User: My target is an HTH cro/C1-type domain-containing protein from Bacillaceae, possibly just one domain of it: MKSRLKEILDNRGMKYSFVAKKANIASSTMSALVKGGLPTLPVAYRIARVLDMRLEDIWIEDDYEDKSSRGRIK

My starting design is an 86-residue minibinder: SPARRRRFRRLWWRAFRIIIRLKERLERRRRGGGASPEDLEEIDELLERLRRLIEEMRPLALDPDDRENVRSFEDEHRLLVRMRRQ

Predicted starting complex, target first:
Amino acid sequence: MKSRLKEILDNRGMKYSFVAKKANIASSTMSALVKGGLPTLPVAYRIARVLDMRLEDIWIEDDYEDKSSRGRIK
Amino acid sequence: SPARRRRFRRLWWRAFRIIIRLKERLERRRRGGGASPEDLEEIDELLERLRRLIEEMRPLALDPDDRENVRSFEDEHRLLVRMRRQ
């Protein structure tokens, strides 16, 4: 339940407006996503394609909140 | 409420992962020229699980952004059902 989108873009030095343009999404939508908002599915697909990443590498489950049931139970 | 928001985000993530699994399996079926009865049963099971998750998310989506997000899952579910029927 955690977005790594801001971290990834900042580490790659990518402008948010550039990614929004390449993903064909509104600048306001991109701003909300960078702040941790949840994407709609079409938006998530387009961003993952622009970044050449899997969806689950960008929007990840927060392991610390799920630790009692999912964390290191294996 | 914070609890409602946390539950909505948890359901969102679970539905999101099921969609990824469904797309992978349906694409493999399309390319591979068919699927075993066991593969189809698994796809049908995932589709039903996704439907139930979306139903759980819907009452938690109180603002317009969450409602639009739920609508995107509803649209994707319909698409995946259509793909299964082909």

How does it sit on the target?

Advisor: The structures and outcomes here are all model predictions, so experiments might show something different.

The binder uses its first and third helices. On helix 1, Phe8, Arg9 and Trp12 gather around the target's loop at Leu38, while Trp13 lies against target Met1, Ile60 and Glu61. Further along, Phe16, Ile19, Ile20 and Lys23 cover a largely hydrophobic target patch of Leu41, Tyr45, Leu55 and Trp59. On helix 3, Asn69 and Ser72 hydrogen-bond to the target's backbone, and Phe73 and Glu76 rest on its Leu41.

User: I need a binder at least as good as the parent sequence, meaning the best design so far. Does W13V clear that bar?

Advisor: No, it is predicted to fall short. Trp13 spans target Met1, Ile60 and Glu61, and valine is probably too small to do the same. This design has no reliable pose, so its new contacts are uncertain.

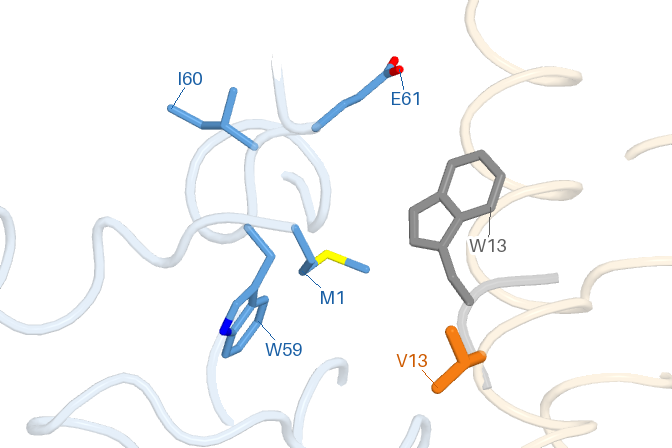
W13V beside target Met1, Trp59, Ile60 and Glu61, with the old side chain gray, the new one orange and target residues blue. Throughout, dashed lines are the polar contacts of just the one model drawn; the text goes by what most predictions agree on, which may be fewer bonds.

User: If I20V goes into the binder, is the complex more or less stable?

Advisor: About equally stable, as modelled. Valine touches target Leu55 just as isoleucine does, so the extra carbon seems dispensable. The parent sequence keeps Ile20, since only improvements carry forward.

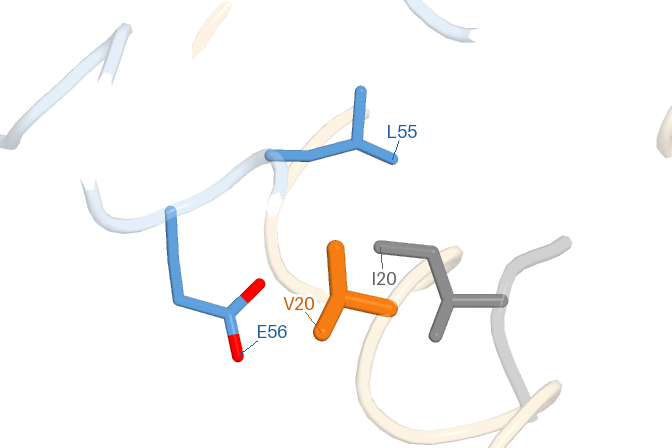
I20V beside target Leu55 and Glu56.

User: Before I put N69F on the order sheet, does it hurt binding?

Advisor: Yes, predicted binding suffers. Asn69 hydrogen-bonds to the backbone of target Leu38 and Pro39 and touches Thr40. Phenylalanine lies against the same residues but cannot form those bonds, which likely explains the loss. Binder Phe8 also leaves target Leu38.

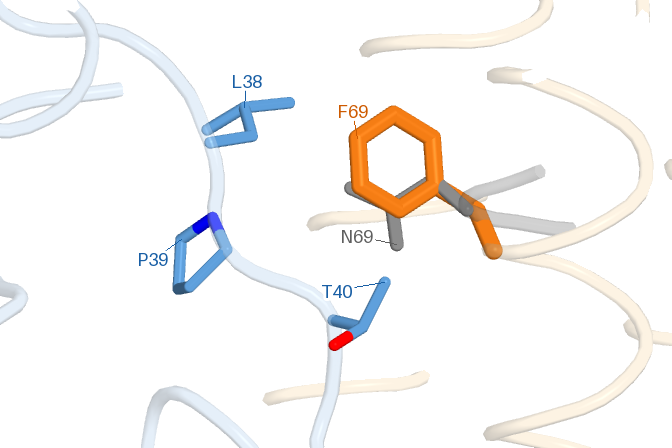
N69F beside target Leu38, Pro39 and Thr40.

User: Estimate whether K23A improves, impairs or maintains binding.

Advisor: It is expected to impair binding. Lys23 lies against target Tyr45, whereas alanine makes no lasting contact. The binder shifts: its Phe16 gains target Ala44, but its Phe8 loses Leu38, and its Asn69 and Ser72 lose their bonds to the backbone of target Pro39 and Leu41. The long lysine may help hold the pose.

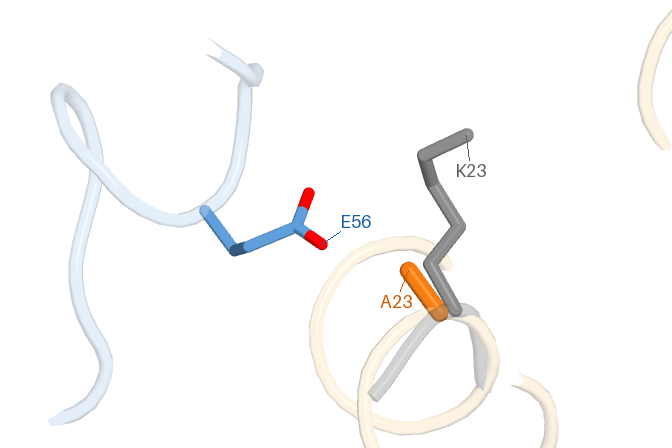
K23A near target Glu56, with the old binder overlaid on the new pose.

User: Is E76F at least as good as the parent sequence?

Advisor: Yes, it is predicted to match it, so Glu76 stays. Both side chains rest on target Leu41 and Tyr45, but only glutamate hydrogen-bonds to the tyrosine. That bond may be worth little, or the ring may compensate.

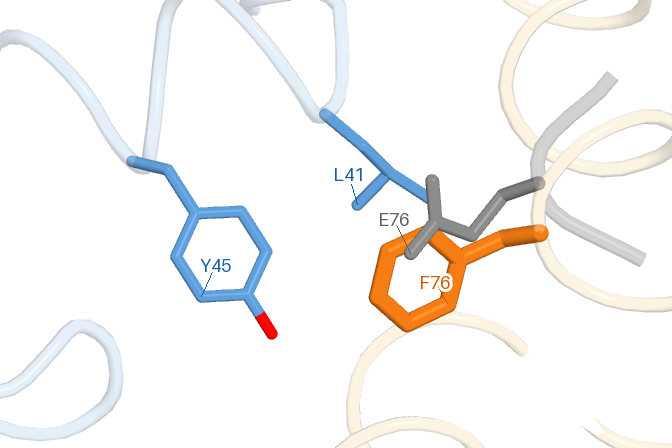
E76F beside target Leu41 and Tyr45.

User: Would E68W make the complex more or less stable?

Advisor: Less stable, by prediction. Glu68 on helix 3 only grazes target Thr40, while tryptophan settles on target Pro42 and the pose moves. Binder Arg17 and Arg21 gain salt bridges to target Glu61, and binder Phe16 reaches Ala44. However, binder Phe8 and Ile19 come off target Leu38 and Leu41, and binder Asn69 loses its bond to Pro39. Those losses apparently outweigh the gains.

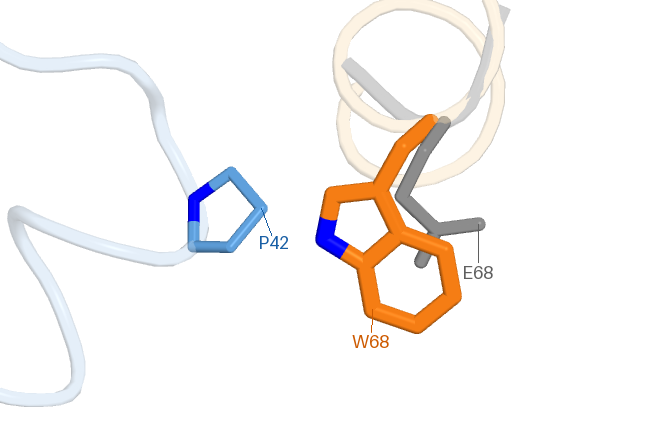
E68W beside target Pro42, with the old binder overlaid on the new pose.

User: Before I order S72V, does it hurt binding?

Advisor: Yes, computed binding weakens. Serine's hydroxyl bonds to the backbone of target Leu41, and valine replaces that with nonpolar contact to Leu41 and Pro42. The binder shifts, losing the packing of its Phe8 and Arg9 on target Leu38 and of its Lys23 on Tyr45. A small polar residue seems to fit better.

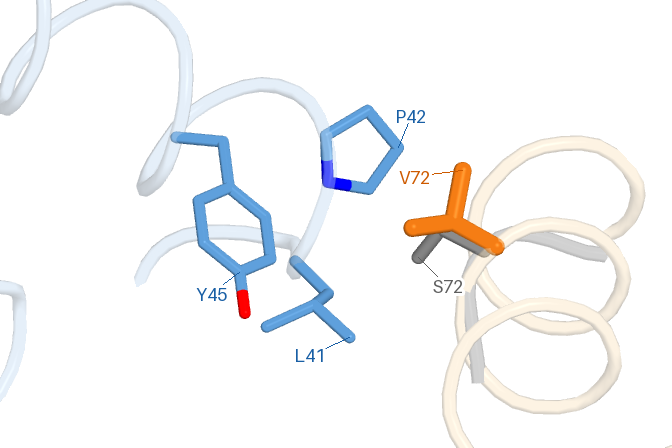
S72V beside target Leu41, Pro42 and Tyr45, with the old binder overlaid on the new pose.

User: What is your estimate for F16P?

Advisor: It is predicted to impair binding severely. Phe16 sits among target Leu41, Leu55 and Trp59. Proline removes the ring and lacks the backbone NH that a helix needs, so it probably distorts helix 1. No dependable pose emerges to confirm that.

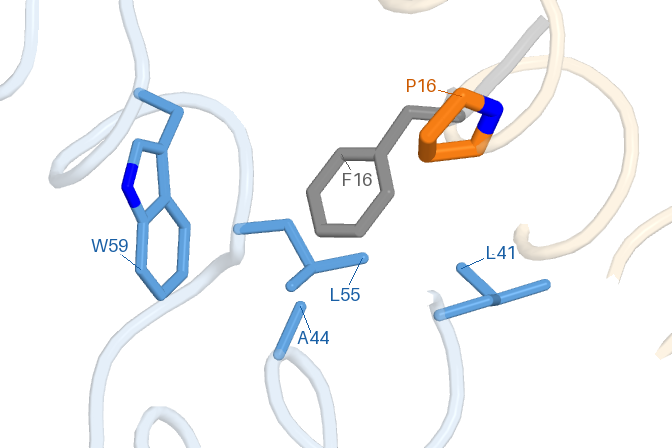
F16P beside target Leu41, Ala44, Leu55 and Trp59.

User: Does L79R clear the bar set by the parent sequence?

Advisor: Yes, it is predicted to surpass it, and this design becomes the parent sequence. Neither leucine nor arginine at this helix 3 position holds a contact with the target. Binder Trp13 gains a hydrogen bond to target Glu61, but the contacts offer no direct explanation.

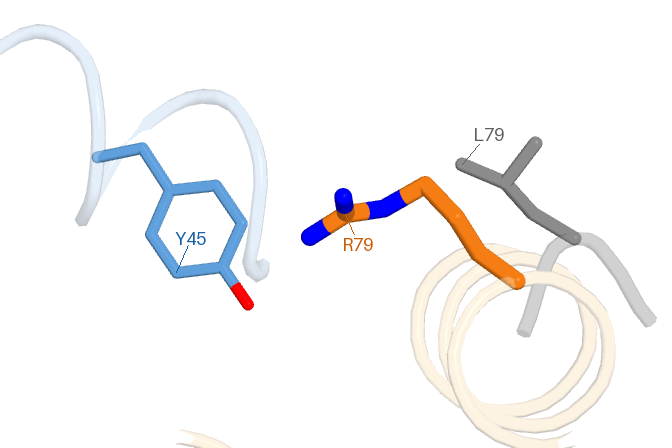
L79R near target Tyr45.

User: With N69Q added, is the complex more or less stable?

Advisor: Less stable, as modelled. Glutamine keeps asparagine's bond to the backbone of target Leu38 and its contact with Thr40, and also leans on Leu38, but misses the bond to Pro39. Binder Phe8 loses target Leu38, and binder Trp13 loses its bond to Glu61. The longer amide seems a poorer match for this loop.

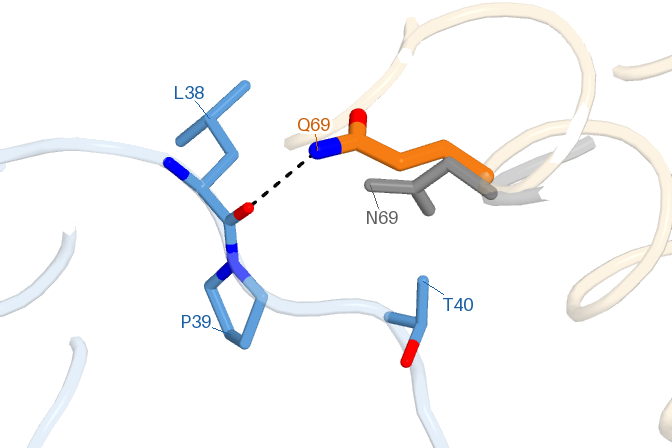
N69Q beside target Leu38, Pro39 and Thr40.

User: Before F16L goes on the order sheet, does it hurt binding?

Advisor: No, it helps predicted binding greatly, and it joins L79R in the parent sequence. Phenylalanine touches target Leu41, Leu55 and Trp59, while leucine keeps only Leu55. However, binder Trp12 now reaches target Trp59, and binder Arg9 gains a bond to the backbone of target Gly36. A smaller, helix-friendly hydrophobic residue may let its neighbors seat better.

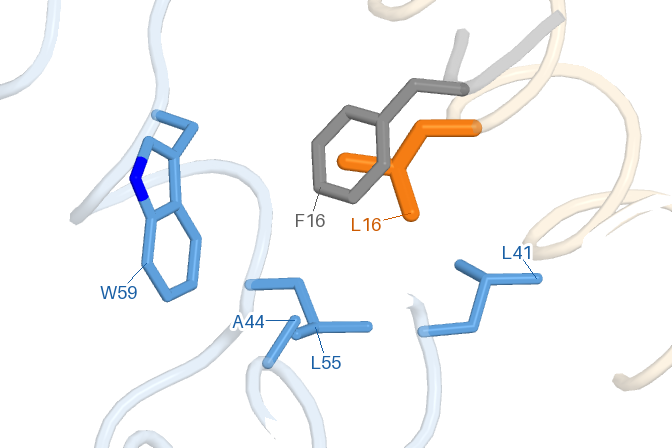
F16L beside target Leu41, Ala44, Leu55 and Trp59.

User: Does I20N improve, impair or maintain binding?

Advisor: It is expected to impair binding sharply. Ile20 now rests on target Leu55 and Glu56, and asparagine trades that for a hydrogen bond to Glu56. Binder Lys23 gains a bond to target Tyr45, but binder Ile19 and Glu76 lose their packing on Leu41 and Tyr45. Since valine is tolerated in the earlier design, nonpolar cover for target Leu55 looks important.

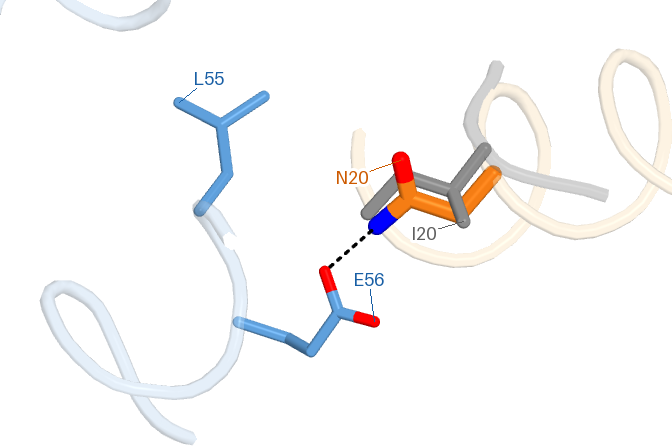
I20N beside target Leu55 and Glu56.

User: Does K23F at least equal the parent sequence?

Advisor: No, it falls short in the predictions. Lys23 only brushes target Tyr45 in this parent sequence, and phenylalanine finds no stable contact. So small a contact change doesn't explain the loss well.

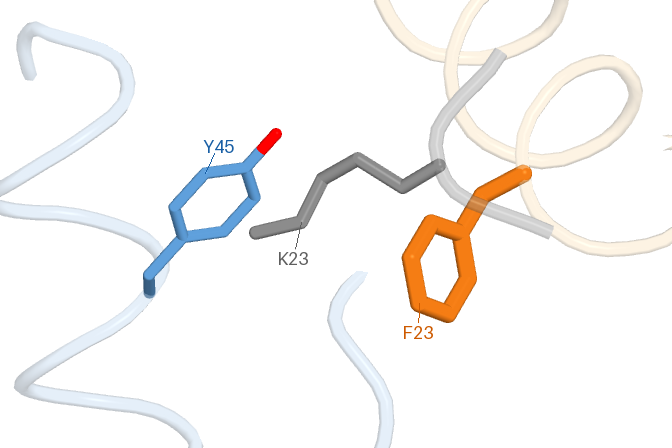
K23F near target Tyr45.

User: If R17L goes in, is the complex more or less stable?

Advisor: More stable, by prediction, so the parent sequence takes this mutation too. Arginine and leucine at this helix 1 position both just skim target Glu56, leaving the gain unexplained by contacts.

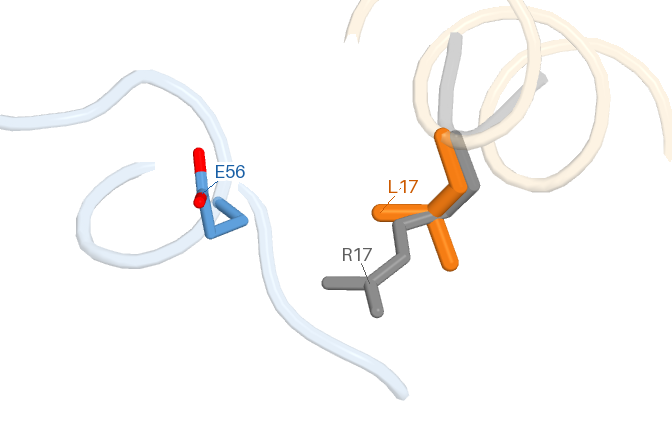
R17L near target Glu56.

User: Before I order E76A, does it hurt binding?

Advisor: No, it is computed to be essentially neutral, and is not carried forward. Alanine gives up glutamate's packing and hydrogen bond with target Tyr45 and hardly reaches Leu41. Binder Lys23 picks up that tyrosine and binder Arg9 meets target Met1, while binder Ile20 loses Glu56. Together with E76F, this suggests the hydrogen bond is optional.

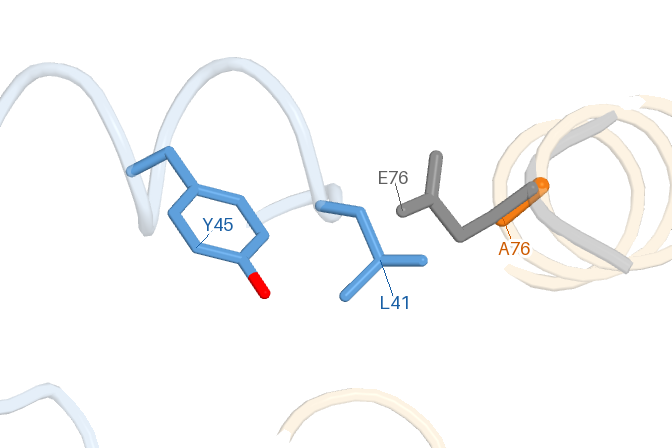
E76A beside target Leu41 and Tyr45.

User: Estimate what W13F does to binding.

Advisor: It is predicted to maintain binding, and Trp13 stays. Phenylalanine keeps the contacts with target Met1, Ile60 and Glu61, and rests against target Trp59 where tryptophan bonds to its backbone. Given the valine result, a broad aromatic face probably matters more than that bond.

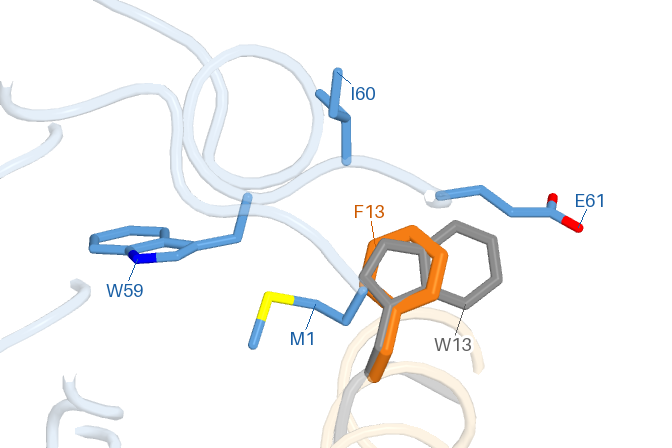
W13F beside target Met1, Trp59, Ile60 and Glu61.

User: Does L60A clear the bar of the parent sequence?

Advisor: Yes, it is predicted to match it, which leaves the parent sequence unchanged. Binder Leu60 is on helix 2, and neither it nor alanine makes sustained contact with the target.

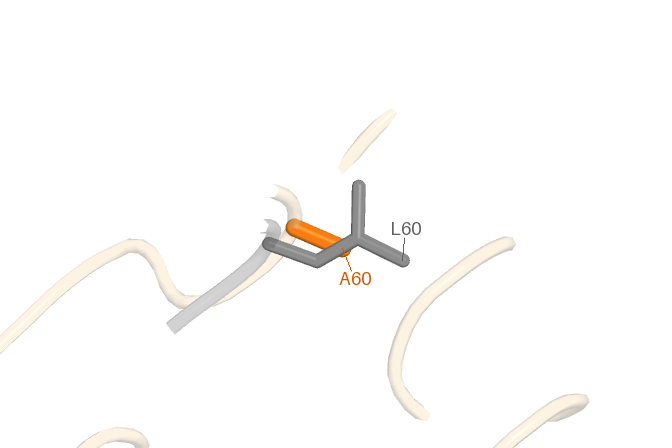
L60A on the binder, with no target residue close enough to draw.

User: Which design is best overall?

Advisor: The one carrying F16L, R17L and L79R: SPARRRRFRRLWWRALLIIIRLKERLERRRRGGGASPEDLEEIDELLERLRRLIEEMRPLALDPDDRENVRSFEDEHRRLVRMRRQ

It is predicted to bind far better than the starting design, and its interface is modelled with confidence.

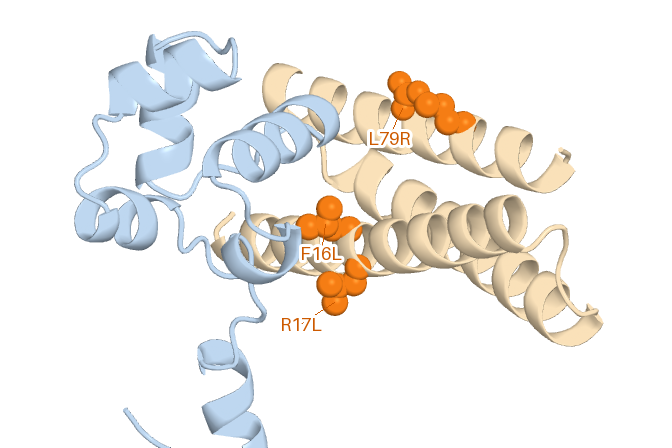
The whole final complex, with the target pale blue, the binder pale orange and side chains that differ from the start as orange spheres.

User: So what does this target want from a binder?

Advisor: On binder helix 1, the predictions favor a hydrophobic face with well-matched sizes: an aromatic residue at 13 against target Met1, Ile60 and Glu61, then leucine at 16 and isoleucine or valine at 20 over target Leu55. Binder Phe8, Arg9 and Trp12 sit around target Leu38, and binder Ile19 and Phe73 cover target Leu41, though no mutation tests them.

On helix 3, they favor short polar side chains that bond to the target's backbone: Asn69 for target Leu38 and Pro39, and Ser72 for target Leu41. Binder position 76 is permissive. At the binder's margins they prefer Leu17, Lys23 and Arg79, for reasons the contacts explain poorly.

They argue against valine at 13, proline at 16, asparagine at 20, alanine or phenylalanine at 23 and tryptophan at 68. They also disfavor lengthening the amide at 69, or trading the hydrogen bonds at 69 and 72 for hydrophobic bulk.